The binder covered a surface of a Uma2 family endonuclease from Armatimonadota made of an exposed, largely hydrophobic strand, the loops around it and the start of a nearby helix.

Target sequence: MAVAAPKVTKSRSREKPDVPGITRPMTYEEYMAGPEEMARYDIIDGWKVYRLYGEKQLPNPTRQHQRIALNLAEQFRAFERREQQGETLVAPCDVRITLRPLRSRQPDVLFISQARLAANAPADNPAPLSPAPELVVEIVSPSDKPSVLAAKIADYRAVDVQEVWVVRAEAQSVEVLRLSIDEIETVAEYGPGQTVASAVFSDLKVAVADIFAV

Starting minibinder, 71 residues: MTPEEIAEKLKEKFEDYKKSLSPLADLDVEEVKAVIEGGEQKFHVIIKNGDDPNLVIIFTEEQALALIEQN

Modelled complex:
């Protein structure tokens, strides 16, 4: 949800105007009070940062990105129904990183255990996930600066996300990262013909071919 | 100020402002576009992520003017 700052006129008092997101970071309460929107964004220290896709006026993932996310969600949902160990959610779904300053992420796909889900707000409550899911999937662009992905992974580690799948469409690859208090470790990288296996959810296995299927 | 003048000044001010915002400090502002959305003046700060200008922060006119006037 985008937060509109209070209207400021040139005739305001000589005191500095209070404009959330400009003169100070936007708070969680201000964010929650804003209008609902369907667009994708992360919140970076009080700022909504949208992803612009191509020449579109609104942030919108490419059809390829959407297809990969859908394929992953289908595989995660099949696991979910079979094993009943948690829940699959897809973006937009906020994961809280910090409250002060406000920082949140929207993973492309996630899987959250029943234990962590039970500690979250009820399903009809729009609050960001806290606790965070154990497993997050990020579908990344090959042109992204490395620092953009590194910042996401650091945020996820800070809130006890335990495993990240980095999906790269051009390479048709999945890199599995294990996140712990002490380190971020590449466990494995999978390509065509291989099957990705989660270490956190040991029965969650996804053929790479199924991730990139048309 | 015209929307184009606001956009130009916003670009300059935001380039300095973002130095405190990780990971945005590492990224260049490609342009600021003045855009009419729902009948209201908005300013899209377009940020390059690698070779693609694909991250956007959306300012209302009020927010843009507030940042421009900040010392």
């Amino acid at each position: 949800m985008a937060v509109a700052a209070p209207k400021v006129t040139k005739s305001r008092s000589r005191e500095k105007p209070d404009v959330p997101g400009i003169t100070r970071p936007m708070t969680y309460e201000e964010y929650m009070a804003g209008p609902e929107e369907m667009a994708r964004y992360d919140i970076i220290d009080g700022w909504k940062v949208y992803r612009l896709y191509g020449e579109k006026q609104l942030p919108n993932p490419t059809r390829q990105h959407q297809r990969i996310a859908l394929n992953l969600a289908e595989q995660f949902r099949a696991f979910e129904r079979r094993e009943q160990q948690g829940e699959t959610l897809v973006a937009p779904c906020d994961v809280r990183i910090t409250l002060r300053p406000l920082r949140s992420r929207q993973p492309d796909v996630l899987f959250i255990s029943q234990a962590r889900l039970a500690a979250n707000a009820p399903a009809d409550n729009p609050a960001p996930l806290s606790p965070a899911p154990e497993l997050v999937v990020e579908i990344v662009s090959p042109s992204d600066k490395p620092s953009v992905l590194a910042a996401k992974i650091a945020d996820y580690r800070a809130v006890d996300v335990q495993e990240v799948w980095v999906v790269r469409a051009e390479a048709q690859s999945v890199e599995v990262l294990r996140l712990s208090i002490d380190e971020i470790e590449t466990v494995a990288e999978y390509g065509p013909g291989q099957t990705v296996a989660s270490a956190v959810f040991s029965d969650l296995k996804v053929a790479v071919a199924d991730i990139f299927a048309v | 100020m015209t929307p184009e003048e606001i956009a130009e000044k916003l670009k300059e001010k935001f380039e300095d402002y973002k130095k405190s915002l990780s990971p945005l400090a590492d990224l260049d502002v490609e342009e600021v576009k003045a855009v009419i959305e729902g009948g209201e003046q908005k300013f899209h700060v377009i940020i390059k992520n690698g070779d693609d200008p694909n991250l956007v922060i959306i300012f209302t006119e009020e927010q843009a003017l507030a940042l421009i006037e900040q010392n």

Nothing was measured in a lab: all structures and outcomes were computed predictions.

Initially, the binder's third strand paired with the backbone of target Tyr50 and Leu52, while binder Tyr17, Leu21, Ile57 and Phe59 gathered around target Trp47. Each candidate mutated the incumbent, the best binder so far, and was compared with it.

## Candidate 1: positions 52 and 70

With glutamine in place of Asp52 and tyrosine in place of Gln70, the binder was predicted to bind more weakly. Both sat in loops, where Asp52 had hydrogen-bonded to target Ser143 and Gln70 had grazed target Ile22 and Thr23. The candidate could not be placed reliably, leaving the responsible mutation unclear.

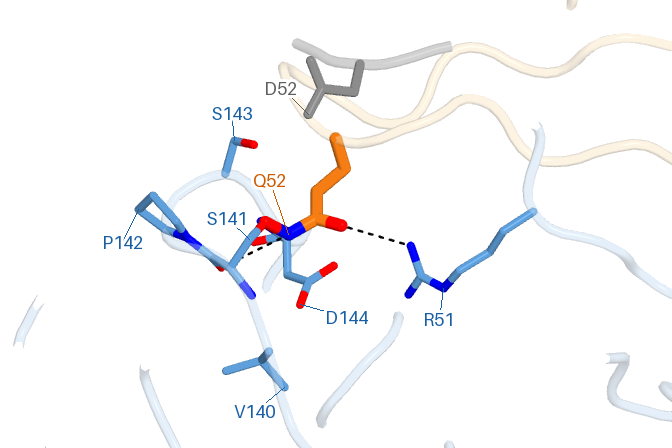
Glutamine in place of Asp52 near target Ser143 and Asp144, with the old side chain gray, the new one orange and target residues blue. Dashes in these pictures mark polar contacts in a single prediction; some don't hold up in repeat predictions, and the text doesn't count them.

## Candidate 2: position 70

The variant with leucine in place of Gln70 fell far short of the incumbent in predicted binding. It had no dependable pose. Glutamine's faint contact with target Ile22 and Thr23 did not explain so large an effect.

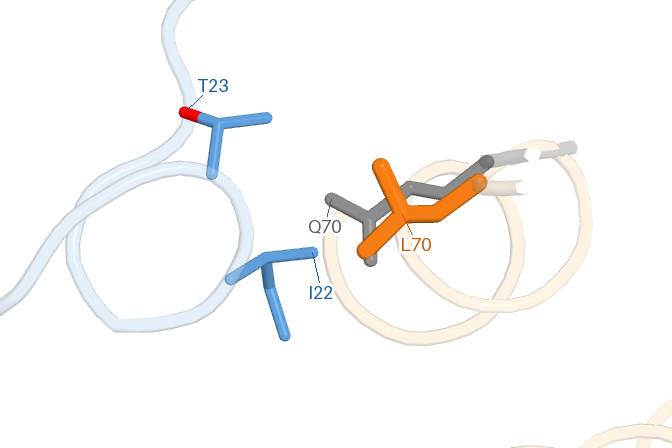
Leucine in place of Gln70, overlaid on the incumbent's pose beside target Ile22 and Thr23.

## Candidate 3: positions 49 and 70

Incorporating glutamate in place of Asn49 and leucine in place of Gln70 sharply reduced expected affinity. Loop residue Asn49 had hydrogen-bonded to target Asp144 and the backbone of Lys145. A carboxylate might repel that aspartate, but no trustworthy complex emerged, and the leucine had already been very damaging alone.

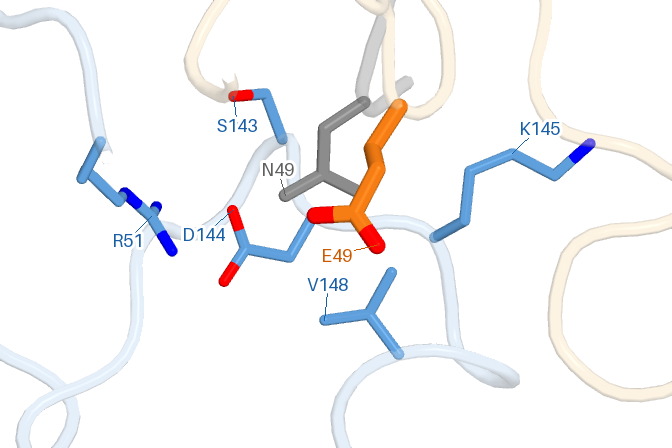
Glutamate in place of Asn49, overlaid near target Asp144 and Lys145.

## Candidate 4: positions 49, 54 and 62

In modelled binding, glutamine in place of Asn49, methionine in place of Asn54 and aspartate in place of Glu62 made the binder far inferior to the incumbent. Strand residue Asn54 had paired with target Leu52, while helical Glu62 had no stable contact. The longer glutamine may have misaligned the hydrogen bond to target Asp144, though an uncertain pose left this untested.

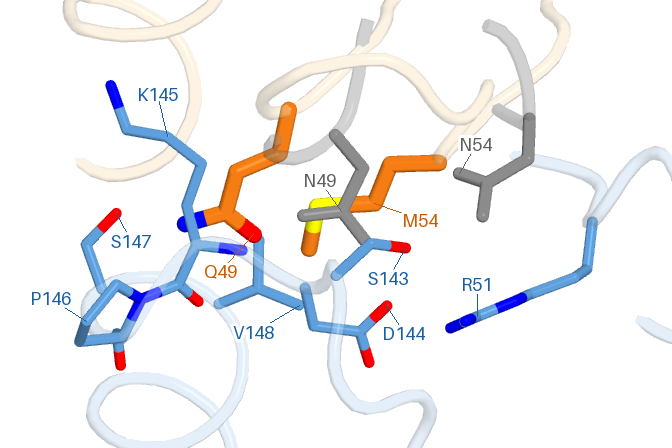
Glutamine in place of Asn49 and methionine in place of Asn54, overlaid near target Arg51, Asp144 and Lys145.

## Candidate 5: position 20

With glycine in place of Ser20, the binder was predicted to bind far more weakly. Ser20, in the first helix, had no lasting target contact, and the candidate found no reliable placement. Contacts offered no explanation, although glycine can loosen a helix.

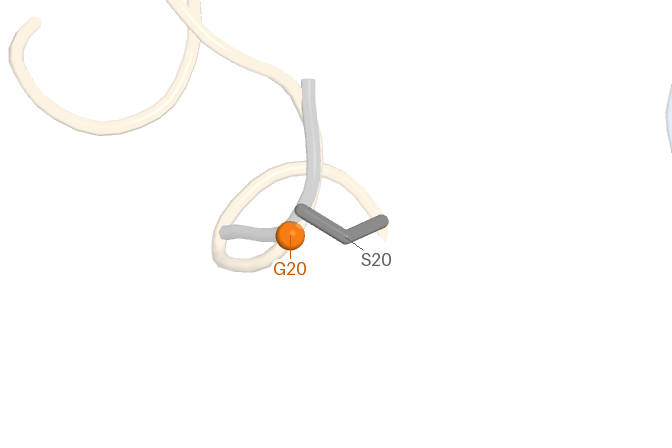
Glycine in place of Ser20, overlaid on the incumbent's pose with no target residue close enough to draw.

## Candidate 6: position 23

The variant with glycine in place of Pro23 outperformed the incumbent in predicted binding. Proline had rested against target Val148 and Ala151, whereas glycine only brushed Ser147 and Ala151. However, binder Leu24 now leaned on target Ile44, and the backbones of binder Ser22 and Asp52 gained hydrogen bonds to target Asp45 and Ser141, respectively. Freed from the proline ring, the loop probably settled more comfortably. This candidate became the incumbent.

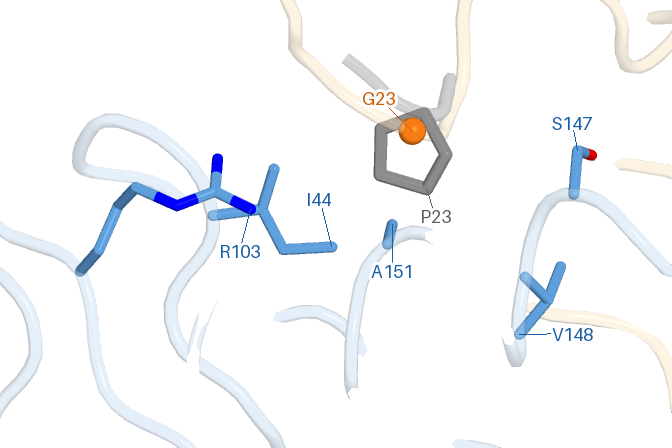
Glycine in place of Pro23 near target Ile44, Ser147, Val148 and Ala151.

## Candidate 7: positions 21, 49 and 52

Incorporating proline in place of Leu21, histidine in place of Asn49 and glutamate in place of Asp52 greatly lowered computed affinity. No convincing pose remained. Several loop contacts were put at risk together: Leu21 with target Trp47, Asn49 with target Asp144 and Lys145, and Asp52 with target Tyr53, Gly54, Ser141 and Ser143.

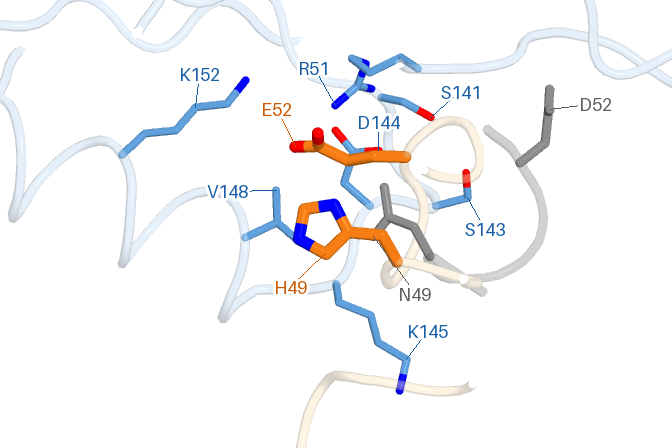
Glutamate in place of Asp52 and histidine in place of Asn49, overlaid near target Ser141, Ser143 and Asp144.

## Candidate 8: positions 52, 54 and 59

For predicted binding, serine in place of Asp52, valine in place of Asn54 and proline in place of Phe59 left the binder inferior to the incumbent. Ser52 held none of the aspartate's contacts. Val54 kept the backbone pairing with target Leu52 but traded a hydrogen bond and packing with target Gln57 for contact with Ser143. Pro59 still met target Trp47, although proline generally suits strands poorly. Binder Asn49 also lost its hydrogen bonds, so a thinner polar network plausibly contributed.

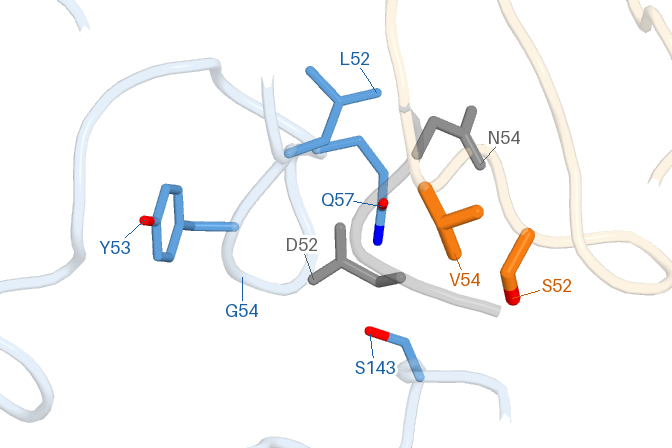
Valine in place of Asn54 and serine in place of Asp52 near target Leu52, Gln57 and Ser143.

## Candidate 9: position 50

With phenylalanine in place of Gly50, the binder was expected to bind much more weakly. This loop glycine had lightly touched target Ser143 and Lys145. The new pose was uncertain, but the ring may have lacked room, or the turn may have needed backbone angles that favor glycine.

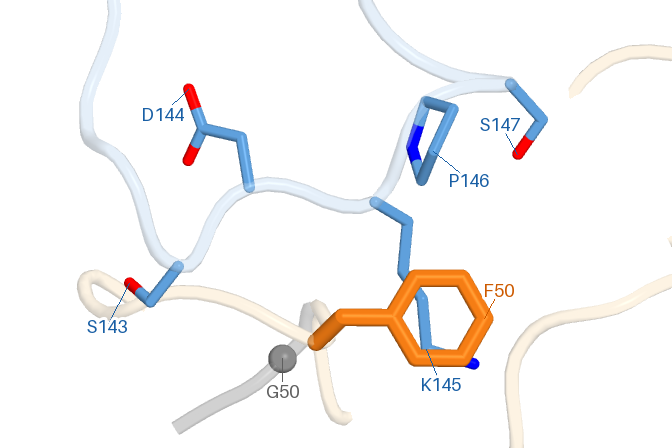
Phenylalanine in place of Gly50, overlaid near target Ser143 and Lys145.

## Candidate 10: positions 22, 50 and 56

The variant with tryptophan in place of Ser22, alanine in place of Gly50 and phenylalanine in place of Val56 badly underperformed the incumbent in modelled binding. Ser22 had bonded through its backbone to target Asp45, and Val56 had lain against target Leu52. Every mutation added bulk, suggesting crowding, but there was no credible pose to confirm it.

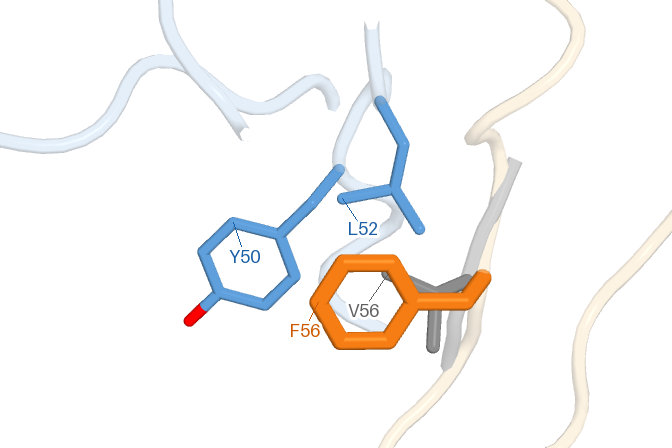
Phenylalanine in place of Val56, overlaid beside target Tyr50 and Leu52.

## Candidate 11: positions 21 and 62

Introducing phenylalanine in place of Leu21 and proline in place of Glu62 cut predicted affinity steeply. Leu21 had nestled against target Trp47 and Glu62 against target Val19; the new contacts could not be established. The ring may have fitted poorly, or proline may have disturbed the second helix.

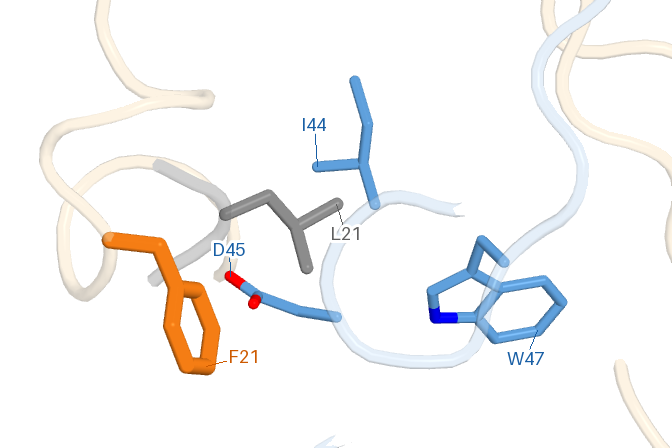
Phenylalanine in place of Leu21, overlaid near target Ile44, Asp45 and Trp47.

## Candidate 12: positions 20 and 54

In computed binding, tyrosine in place of both Ser20 and Asn54 made the binder far inferior to the incumbent. Ser20 had skimmed target Asp45, and Asn54 had hydrogen-bonded to target Leu52 and Gln57. The candidate's placement was doubtful, and neither ring could be singled out.

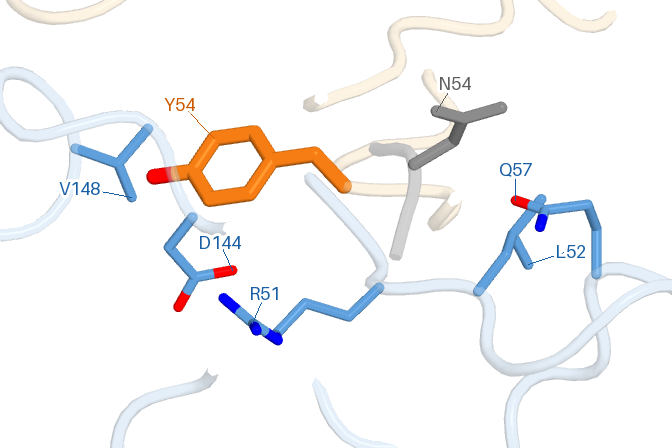
Tyrosine in place of Asn54, overlaid near target Arg51, Leu52 and Gln57.

## Candidate 13: positions 56 and 59

With leucine in place of Val56 and isoleucine in place of Phe59, the binder was predicted to bind more strongly. Leu56 preserved the strand pairing and the contact with target Leu52, and its longer side chain also reached target Tyr50. Ile59 stayed against target Trp47. The added hydrophobic packing may have helped, though neither mutation was tested alone. Both were carried forward.

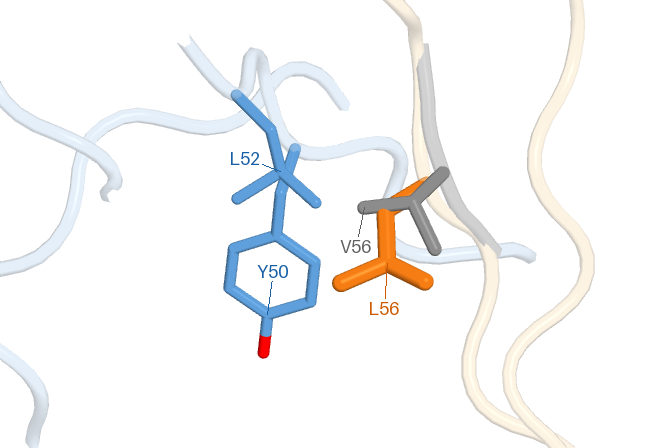
Leucine in place of Val56 beside target Tyr50 and Leu52.

## Candidate 14: positions 49 and 56

The variant with glutamate in place of Asn49 and valine in place of Leu56 trailed the incumbent by a wide margin in predicted binding. It lacked a reliable pose. Valine had served in earlier incumbents, so suspicion fell on glutamate, which replaced a hydrogen-bond donor with a negative charge beside target Asp144.

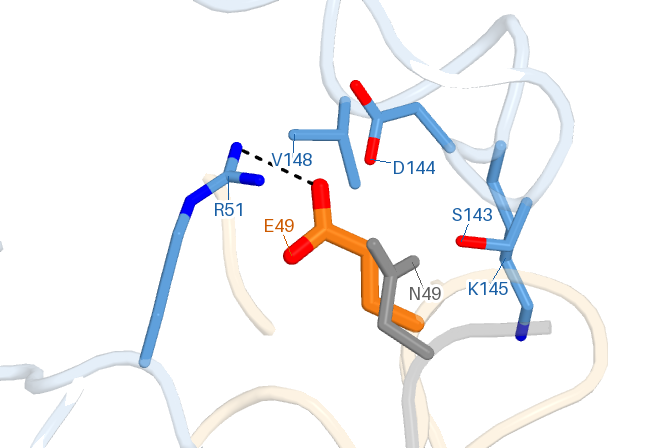
Glutamate in place of Asn49 near target Arg51, Asp144 and Lys145.

## Candidate 15: positions 20 and 62

Incorporating glycine in place of Ser20 and aspartate in place of Glu62 boosted expected affinity. Gly20 still grazed target Asp45, while the shorter Asp62 eased away from target Val19. Elsewhere, the backbone of binder Asp26 gained a hydrogen bond to target Lys145, and binder Asp52 bonded to target Ser143 by its side chain instead of its backbone. Binder Asn54 met target Arg51 as binder Pro53 left Arg51 and Tyr53.

The mutated residues' own contacts did not explain the gain. Gly20 had been very harmful in the starting design, so its effect apparently depended on the surrounding sequence. Both mutations were kept.

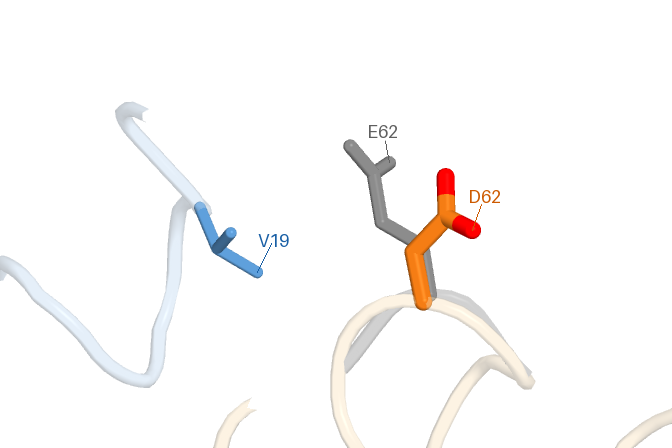
Aspartate in place of Glu62 beside target Val19.

## Candidate 16: positions 54, 56 and 68

In predicted binding, tyrosine in place of Asn54, valine in place of Leu56 and leucine in place of Ile68 made the binder superior to the incumbent. Strand pairing survived, but position 54 stopped packing against target Arg51 and Leu52, and position 56 against target Tyr50. Helical position 68 remained without steady target contact.

The pose shifted: binder Leu21 met target Asp45, binder Asp52 met target Tyr53, and the backbone of binder Asp51 bonded to target Ser143. Binder Tyr17, Ser22 and Asp26 lost hydrogen bonds to target Gly21, Asp45 and Lys145, respectively. The benefit may have come from this overall reseating. All three mutations were retained.

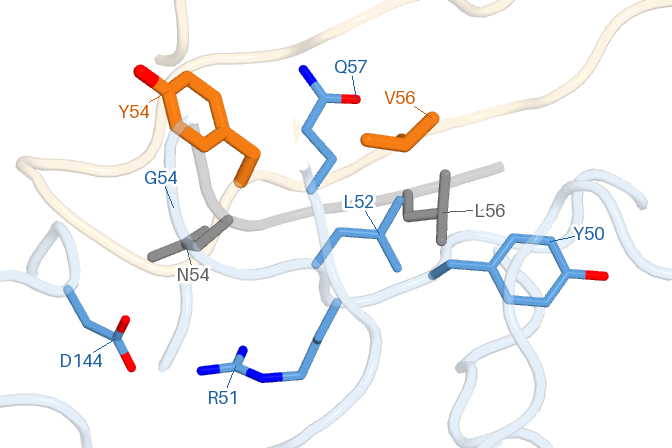
Valine in place of Leu56 and tyrosine in place of Asn54 near target Tyr50, Arg51 and Leu52.

## The resulting design

Candidate 16 was the best overall, with predicted binding far better than the start. It differed by Gly20, Gly23, Tyr54, Ile59, Asp62 and Leu68.

Final sequence: MTPEEIAEKLKEKFEDYKKGLSGLADLDVEEVKAVIEGGEQKFHVIIKNGDDPYLVIIITEDQALALLEQN

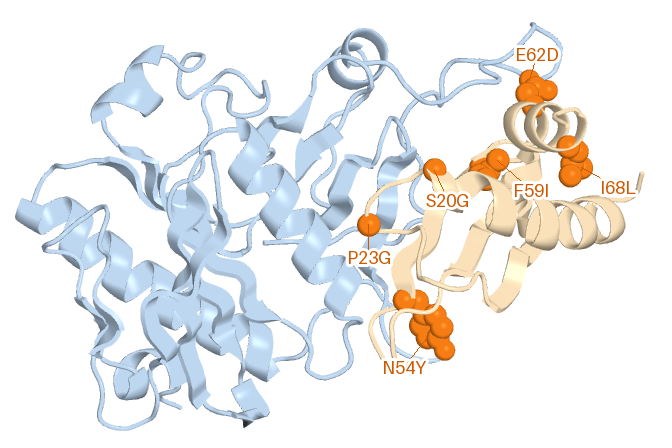
The final complex, with the target pale blue, the binder pale orange and side chains that differ from the start as orange spheres.

## What the target wanted

The predictions favored a binder strand whose positions 54 and 56 paired with the backbone of target Leu52 and Tyr50. Asparagine or, in a suitable context, tyrosine served at 54, and valine or leucine at 56. Hydrophobic binder residues Leu55, Ile57 and Ile58 covered target Val49 and Tyr50, while binder Tyr17, Leu21, Ile57, Ile59, Gln63 and Leu67 enclosed target Trp47.

Against the polar target loop from Ser141 to Lys145, they favored a short neutral amide at binder position 49, glycine at 50 and aspartate at 52. Glycine at 23 was the only mutation shown to help alone.

They disfavored phenylalanine at 50 and leucine at 70 and, on evidence from combinations only, any tested replacement of Asn49 or Asp52, or proline at 21, 59 or 62. Gly20 and Tyr54 appeared in both losing and winning candidates, so their value had to be judged with the rest of the sequence.